# Designing a nanobody against a J domain-containing protein

The target is a J domain-containing protein from Bacteria candidate phyla.

Target sequence: MDHFEVFGLPRRLGIDAAELQRAFYELSRRSHPDFHQAAPPERQAEILEASARLNAAYRVLRDPIARVEYLVRLEEGRDTKEGATVKPKAPPELL

Starting nanobody, numbered sequentially along the chain: DVQLVESGGGLVQPGGSLRLSCAASESISNMFFIAWYRQGPGEQRELVAVIFFGGITSYADSVKGRFTISRDNAKNMVYLLMSNLRPEDTAVYYCNRGINSPWGQGTQVTVSS

Co-folded model of the target and the binder:
């Protein structure tokens, strides 16, 4: 699951920053651990993972430069580690 | 684009129940989230329920305890079970999965005596 898929976006540079921010805040509220403290431990782990993926995706996609660098990495490989800027000689799955 | 088609709305009395369906044109198993939204007359569209990957759910306070969102990955279906319906739940209901996902026609729910 890449960062564009987290927000249901096509892999393109054109993103409406205001819409991205509104989506992030709404989804962040719904996945915030403070609102799931009564859930069983396995559910809390799922909430933390969802929150982490959402935050990582927003951090990259909100910044036009980071977004370009990320998109280049996706086009060069099939599996890209979050936030990594790499120039691989081998497919990402071997790293 | 993934197409999401809503169905199952209707006219119901206060205290009644309905189950809405959302049929996806593609696999939903790897979608980060799918959510139900509603828009009442003259109102802005609001999120009422969300199901994230892994199956965790969250609800707006106004529907918590009355609405249940669920998914069936094998059938590419998402459901919203609505119980103890109130007149203020009257709205067009939509399902959606992202910023650039097109909105469907929605399904009308009318709660009136």
């Amino acid at each position: 699951m890449d960062h564009f898929e987290v927000f249901g976006l096509p892999r393109r540079l054109g993103i409406d920053a205001a819409e991205l921010q509104r989506a992030f805040y709404e989804l962040s509220r719904r996945s915030h651990p403070d609102f799931h403290q009564a859930a069983p431990p396995e559910r809390q782990a799922e909430i933390l993972e969802a929150s982490a993926r959402l935050n990582a995706a927003y951090r990259v996609l909100r910044d036009p430069i980071a977004r370009v660098e990320y998109l280049v990495r996706l086009e060069e490989g099939r599996d890209t580690k979050e936030g990594a800027t790499v120039k691989p000689k081998a497919p990402p799955e071997l790293l | 684009d993934v197409q999401l088609v809503e169905s199952g709305g209707g006219l119901v009395q206060p205290g009644g129940s309905l189950r809405l369906s959302c049929a996806a044109s593609e696999s939903i198993s790897n979608m980060f989230f799918i959510a139900w939204y509603r828009q009442g007359p003259g109102e802005q569209r609001e999120l009422v329920a969300v199901i994230f990957f892994g199956g965790i759910t969250s609800y707006a306070d106004s529907v918590k305890g009355r609405f249940t969102i669920s998914r069936d990955n094998a059938k590419n279906m998402v459901y919203l079970l609505m119980s103890n319906l109130r007149p203020e739940d009257t709205a067009v209901y939509y399902c959606n999965r992202g910023i650039n996902s097109p909105w469907g026609q929605g399904t009308q729910v009318t709660v009136s005596s």

All structures and binding changes here are computational predictions, not measurements.

## The three binding loops

Problem: What does Phe32→Leu do in the binder's CDR1?

Solution: Predicted binding is reduced. Phe32 rests against the target's Met1, Val6, Ala50, Arg53 and Leu54, whereas the leucine variant has no reliable pose. Leucine is also hydrophobic, but may be too small to replace a flat ring here. The starting design remains the parent, the best design so far.

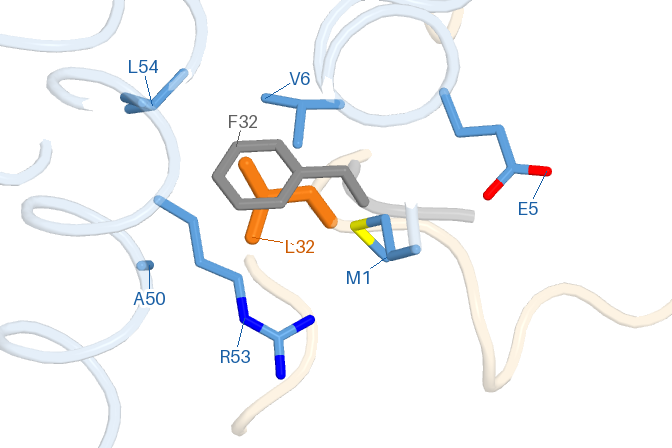
Phe32→Leu beside the target's Met1, Val6 and Leu54, with the old side chain gray, the new one orange and target residues blue. Here and below, any dashes link polar atoms that lie close in one sampled model; the discussion ignores those that don't recur across predictions.

Problem: How does Ile99→Leu fare in CDR3?

Solution: Predicted binding is essentially unchanged, and the parent stays. Both residues make a backbone hydrogen bond to the target's Phe7 and touch its Leu9, Glu19, Leu20 and Ala23. Leucine loses the packing against Phe7, but similar size and hydrophobicity appear to be enough.

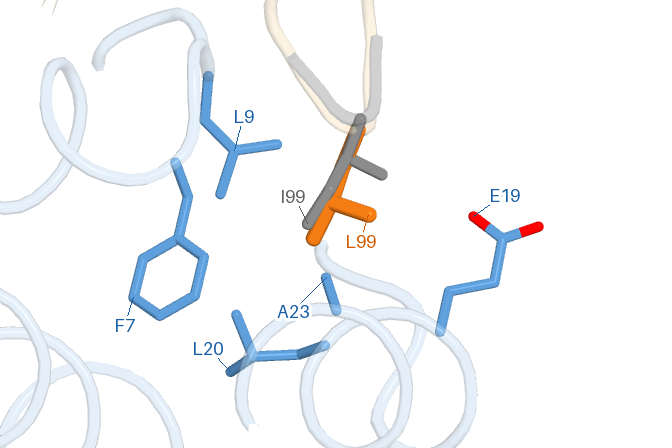
Ile99→Leu among the target's Phe7, Leu9, Leu20 and Ala23.

Problem: What comes of Phe32→Asp/Phe53→Tyr, in CDR1 and CDR2?

Solution: The pair brings a large predicted loss, with no dependable pose. In the parent, both rings touch the target's Met1 and Arg53. Putting a charge into the largely nonpolar site around binder position 32 is plausibly costly, though the two edits cannot be separated.

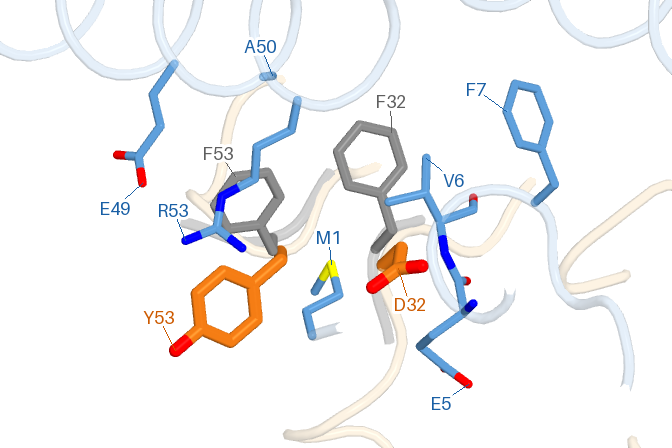
Phe32→Asp/Phe53→Tyr laid onto the parent's pose, near the target's Met1, Val6 and Arg53.

## CDR2 and the target's helices

Problem: What happens with Phe53→Gln alone?

Solution: It ranks about level and is not adopted. Glutamine trades the ring's packing on the target's Met1 and Arg53 for a hydrogen bond to that arginine. Binder Leu47 also loses contact with target Glu26, and binder Arg97 its salt bridge to target Glu5. Neither the ring nor the bridge seems essential.

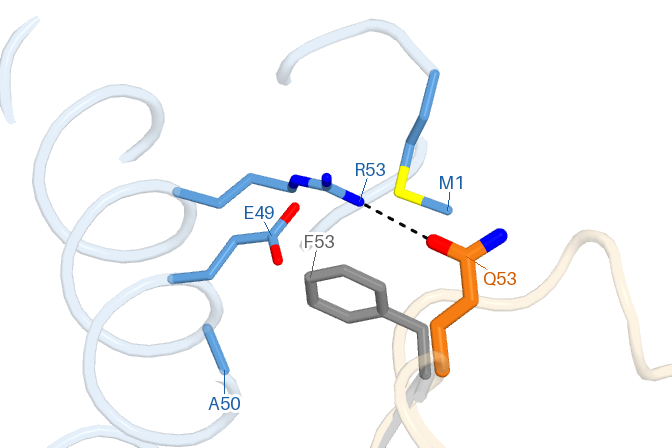
Phe53→Gln beside the target's Met1 and Arg53.

Problem: What about Phe53→Ile/Ile56→Trp, both in CDR2?

Solution: Predicted binding is improved, and this becomes the parent. Where Ile56 touched the target's Glu46 and Ile47, tryptophan spans its Ser31, His36, Arg43, Ile47 and Ala50. Binder Ile53 only grazes target Met1, and the salt bridge from binder Arg97 disappears. The broad indole ring is a plausible source of the gain, but neither edit is tested alone.

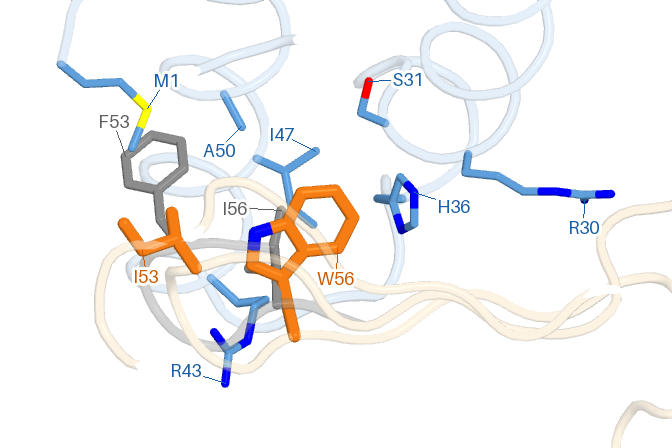
Phe53→Ile/Ile56→Trp with the target's Met1, Ser31, His36, Arg43 and Ile47.

## CDR1 and the neighboring loops

Problem: How does the new parent respond to Phe32→Ile?

Solution: It ranks far lower. The ring's packing around the target's Val6 and Leu54 gives way to an uncertain pose. As with leucine, hydrophobicity alone appears insufficient, and a side chain that branches near the backbone may fill this site poorly.

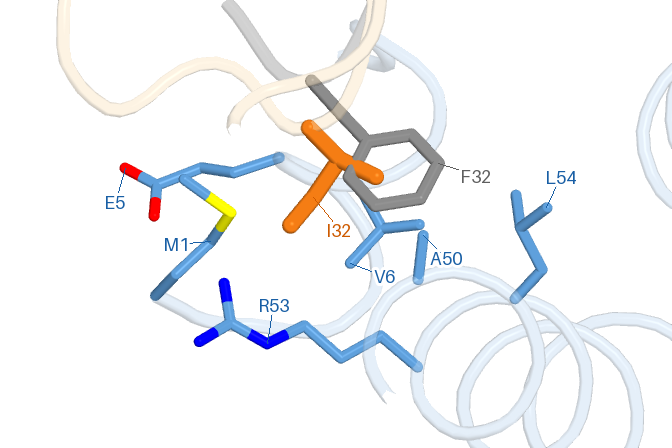
Phe32→Ile near the target's Met1, Val6, Ala50 and Leu54.

Problem: Where does Phe32→Tyr/Ile99→Leu rank?

Solution: Far below the parent, and without a trustworthy pose. Ile99→Leu was neutral in the starting design, so suspicion falls on the tyrosine. It keeps the ring but adds a hydroxyl, which may lack room or a partner near the target's Val6 and Leu54.

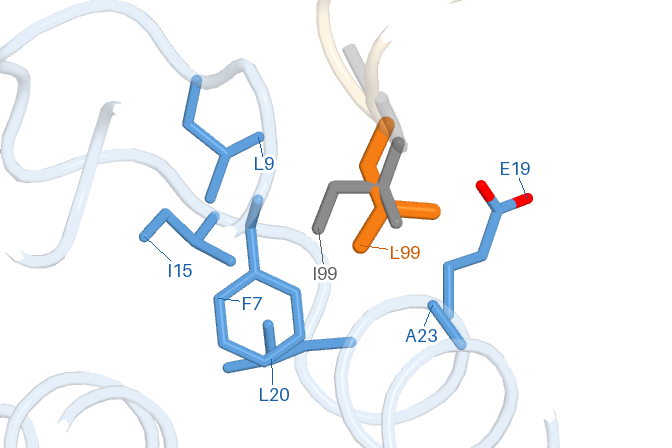
The Ile99→Leu edit of this pair, near the target's Phe7, Leu9 and Leu20.

Problem: What is the effect of Ile53→Trp/Asn100→Trp, in CDR2 and CDR3?

Solution: The edits are predicted to diminish binding. Binder Trp53 reaches target Glu49, while Trp100 lies against target Leu9, Glu19 and Leu20 instead of Leu9 and Pro10. Binder Ile99 loses its backbone bond to target Phe7 and its contact with Leu9, and binder Phe52 leaves target Arg30. The added bulk may displace more useful interactions than it creates.

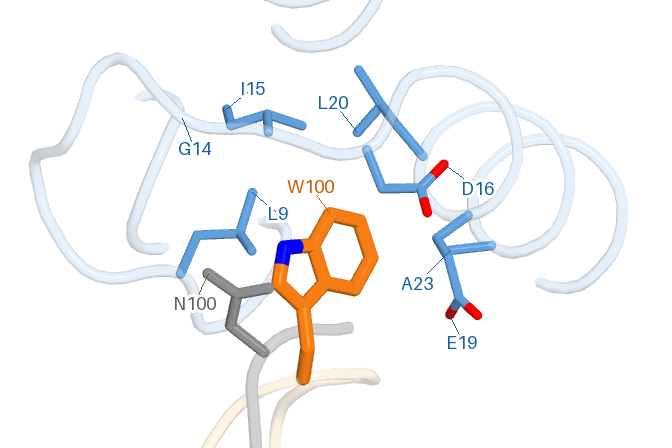
The Asn100→Trp edit beside the target's Leu9, Glu19 and Leu20.

Problem: How does Phe32→Asp/Gly98→Ser compare with the parent?

Solution: Predicted binding is greatly reduced, and no convincing pose emerges. Aspartate again replaces the well-packed ring, while serine adds a side chain where Gly98 just brushes the target's Phe7 and Gly8. Both aspartate variants fare badly, although serine's share is unknown.

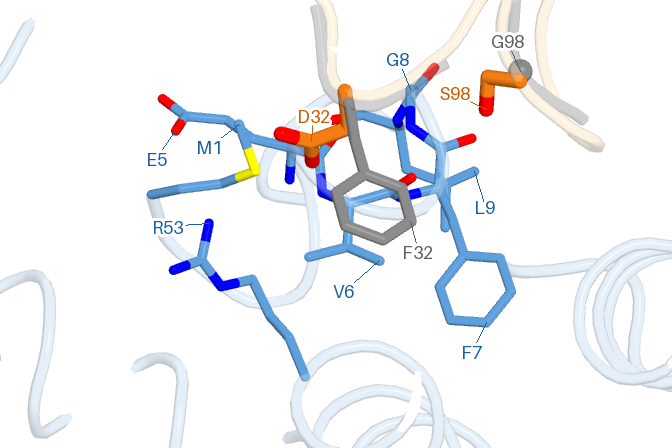
Phe32→Asp/Gly98→Ser overlaid on the parent's pose, near the target's Val6, Phe7 and Gly8.

## Along CDR2 and CDR3

Problem: What follows from Phe52→Leu/Asn100→Val?

Solution: A large predicted loss follows, and the pose is unresolved. In the parent, Phe52 lies against the target's Leu27 and Arg30, and Asn100 against its Leu9 and Pro10. Losing the ring, adding a branched side chain to CDR3, or both could be responsible.

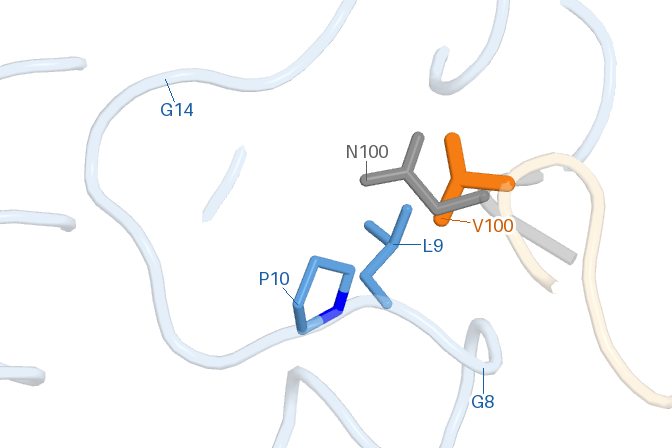
The Asn100→Val edit near the target's Gly8, Leu9 and Pro10.

Problem: And Phe52→Trp/Ile53→Val?

Solution: Predicted binding is about the same, so the parent stands. Trp52 keeps the contacts with the target's Leu27 and Arg30 and adds Ser31, while Val53 makes no lasting contact. Binder position 52 apparently accepts a larger ring, and position 53 seems to contribute little.

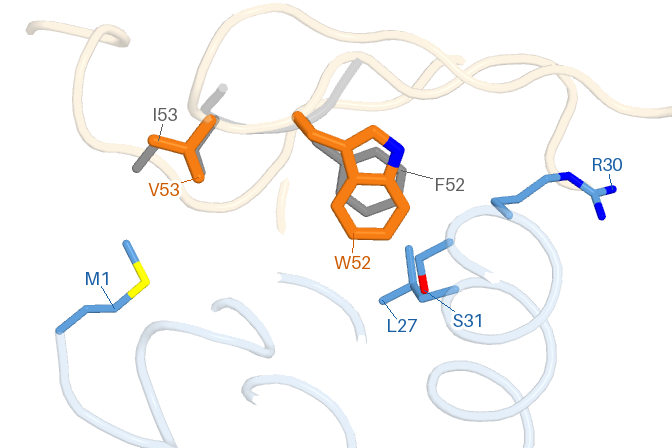
Phe52→Trp/Ile53→Val with the target's Met1, Leu27, Arg30 and Ser31.

Problem: What do the charged edits Gly55→Asp/Ile99→Arg do?

Solution: They sharply reduce predicted binding and leave no reliable pose. Gly55 barely reaches the target's Arg43, but Ile99 sits against its Leu9, Leu20 and Ala23. A long, charged arginine probably suits that nonpolar patch poorly, even with target Glu19 nearby, though this trial does not isolate it.

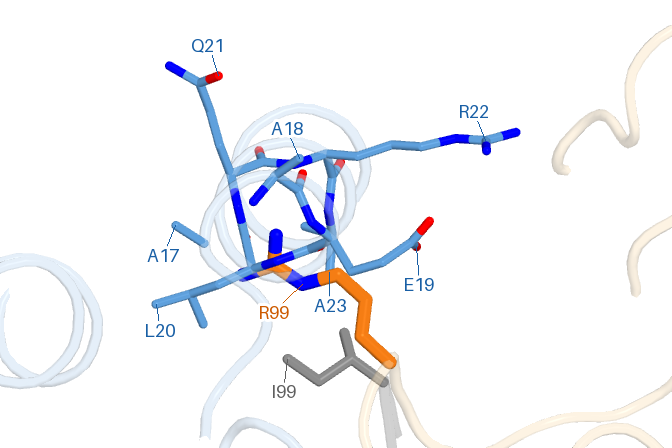
The Ile99→Arg edit laid onto the parent's pose, beside the target's Glu19, Leu20 and Ala23.

Problem: How does Ser58→Arg/Tyr59→His fare at the end of CDR2?

Solution: It ranks far lower, with its placement on the target uncertain. In the parent, Ser58 nestles against target Arg30, and the backbone of Tyr59 hydrogen-bonds to the same residue. A second arginine could bring both crowding and charge repulsion, and histidine may also contribute.

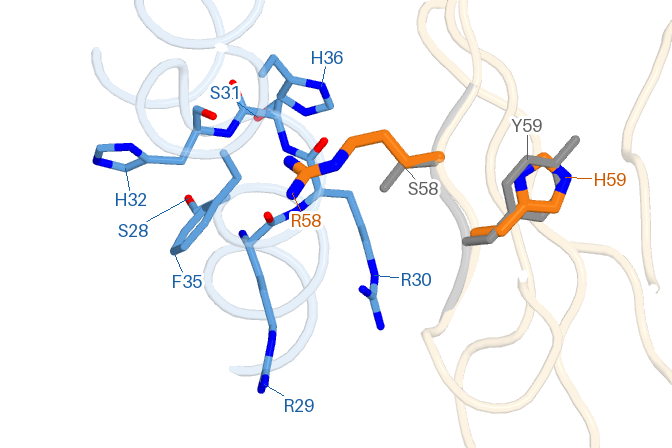
Ser58→Arg/Tyr59→His overlaid on the parent's pose, near the target's Arg30, Ser31 and His36.

Problem: What does Asn100→Gly do in CDR3?

Solution: It gives a large predicted gain and becomes the parent. Asparagine's packing against the target's Leu9 and Pro10 is replaced by a backbone-to-backbone hydrogen bond with target Gly8. Glycine has no side chain and allows unusual backbone angles, which probably lets the two loops pair more closely.

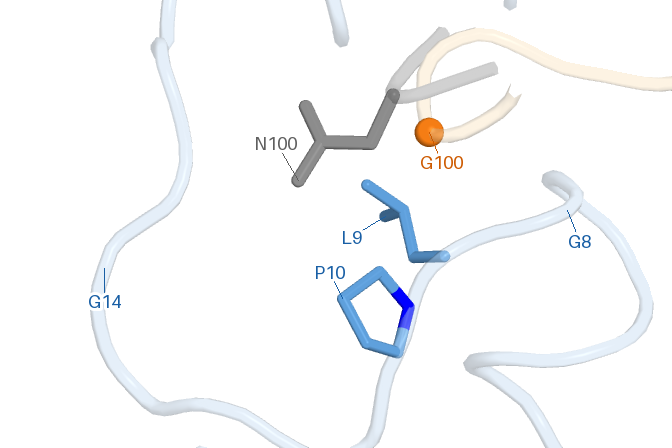
Asn100→Gly beside the target's Gly8, Leu9 and Pro10.

## Around the target's Leu27 and Arg30

Problem: What is the result of Phe33→Tyr/Gly55→Asp, in CDR1 and CDR2?

Solution: The pair is predicted to boost binding, and both edits carry forward. Tyr33 rests on target Leu27 as phenylalanine did, and Asp55 lightly touches target Arg43, an opposite charge. Binder Ser58 gains a hydrogen bond to the backbone of target Arg30, while binder Trp56 and Arg97 lose contact with target Arg30 and Gly8, respectively. These small shifts do not reveal which edit helps.

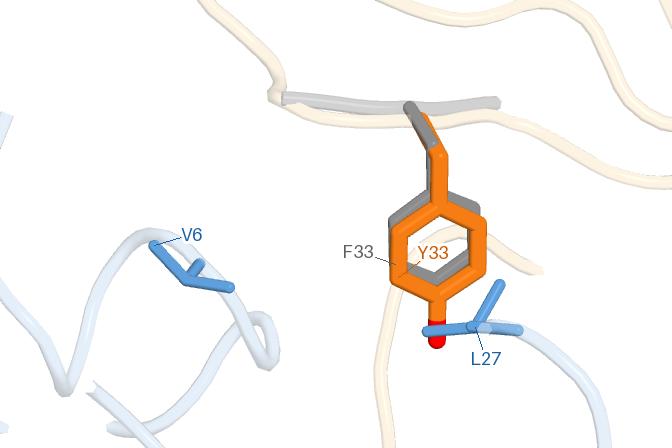
The Phe33→Tyr edit beside the target's Val6 and Leu27.

Problem: How does this parent take Ser58→Gly/Tyr59→Trp?

Solution: Predicted binding is reduced. Both binder positions lose their hydrogen bonds to target Arg30 and now only skim it. Glycine removes serine's hydroxyl, and tryptophan may shift the neighboring backbone, so either could loosen the hold.

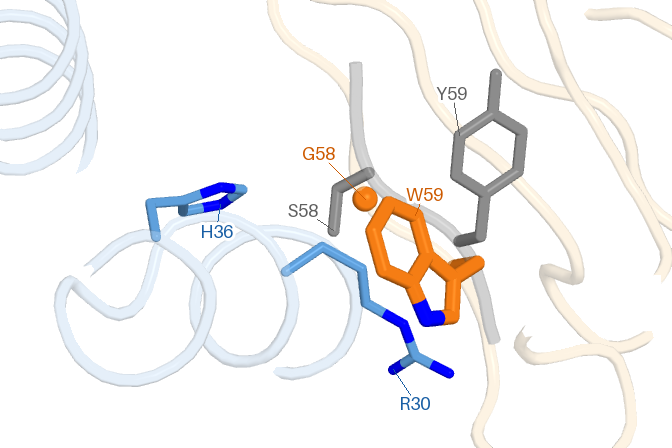
Ser58→Gly/Tyr59→Trp near the target's Arg30 and His36.

Problem: What happens with Phe52→Ile alone?

Solution: The predicted loss is large. Isoleucine gives up the ring's packing on the target's Leu27 and Arg30 and merely brushes its Ser31 and Ala50. Binder Trp56 also loses target Ala50, and binder Ser58 its hydrogen bond. Taken with the leucine and tryptophan variants, this suggests that position 52 needs an aromatic face.

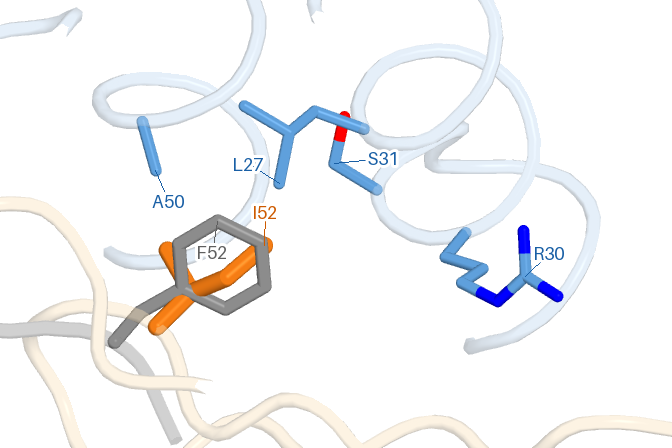
Phe52→Ile among the target's Leu27, Arg30, Ser31 and Ala50.

Problem: Where does Tyr33→Met/Ser58→Leu land?

Solution: It ranks far lower. Met33 keeps target Leu27 and adds Phe7, while Leu58 touches target Arg30 without serine's hydrogen bond. Binder Leu47 and Val50 lose target Arg30, and binder Phe52 loses target Leu27. A new salt bridge between binder Arg45 and target Glu19 does not compensate, perhaps because the central packing has loosened.

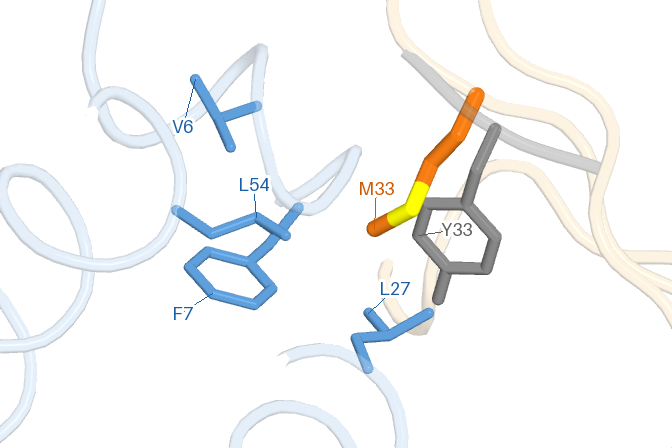
The Tyr33→Met edit near the target's Val6, Phe7, Leu27 and Leu54.

## CDR1, CDR3 and the target's N-terminus

Problem: What does Phe32→Leu/Ser101→Gly do?

Solution: Predicted binding falls steeply. Yet Leu32 touches the same target residues as phenylalanine, and binder position 101 still just grazes target Gly8. Among other shifts, binder Trp56 loses target Ala50 and binder Tyr33 gains a bond to the backbone of target Val6. The contacts do not explain the drop, though leucine's earlier loss suggests that touching the same neighbors need not mean fitting them as well.

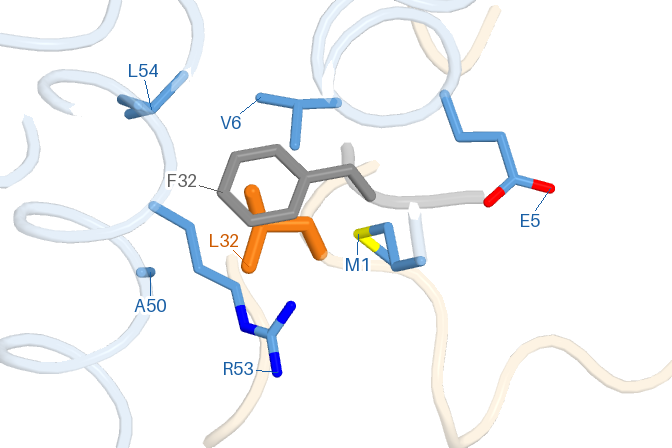
The Phe32→Leu edit among the target's Met1, Val6, Ala50, Arg53 and Leu54.

## What this target wants from a binder

The best design carries Phe33→Tyr/Phe53→Ile/Gly55→Asp/Ile56→Trp/Asn100→Gly. It ranks far above the start, and its interface is predicted with confidence.

Final sequence: DVQLVESGGGLVQPGGSLRLSCAASESISNMFYIAWYRQGPGEQRELVAVIFIGDWTSYADSVKGRFTISRDNAKNMVYLLMSNLRPEDTAVYYCNRGIGSPWGQGTQVTVSS

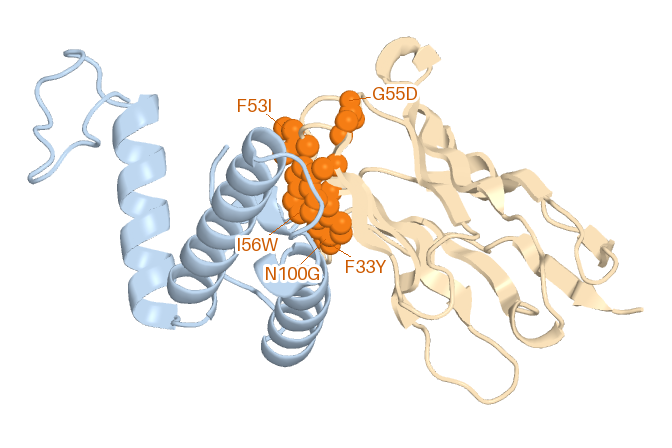
The final complex, with the target pale blue, the binder pale orange and side chains that differ from the start as orange spheres.

The predictions favor an aromatic core. Binder position 32 wants phenylalanine against the target's Met1, Val6, Ala50, Arg53 and Leu54, as every variant replacing it ranks lower. Position 52 favors phenylalanine or tryptophan over target Leu27 and Arg30. The best design adds Tyr33 on target Leu27 and Trp56 spanning target His36, Arg43 and Ile47, though each arrives with a second edit. Binder position 53 is comparatively permissive.

Around that core, the predictions favor close backbone contacts. Binder Ser58 and Tyr59 hydrogen-bond to target Arg30, which binder Leu47 and Val50 also cradle, and the backbone of binder Gly54 bonds to target Arg43. In CDR3, position 99 suits isoleucine or leucine, with its backbone paired to target Phe7. Glycine at 100, paired to target Gly8, gives the clearest predicted gain from a single edit.

The predictions argue against aliphatic replacements at binder positions 32 and 52. With less certainty, since those edits come in pairs, they also disfavor a hydroxyl or charge at 32, arginine at 99, bulk at 100 and changes to the small, polar Ser58.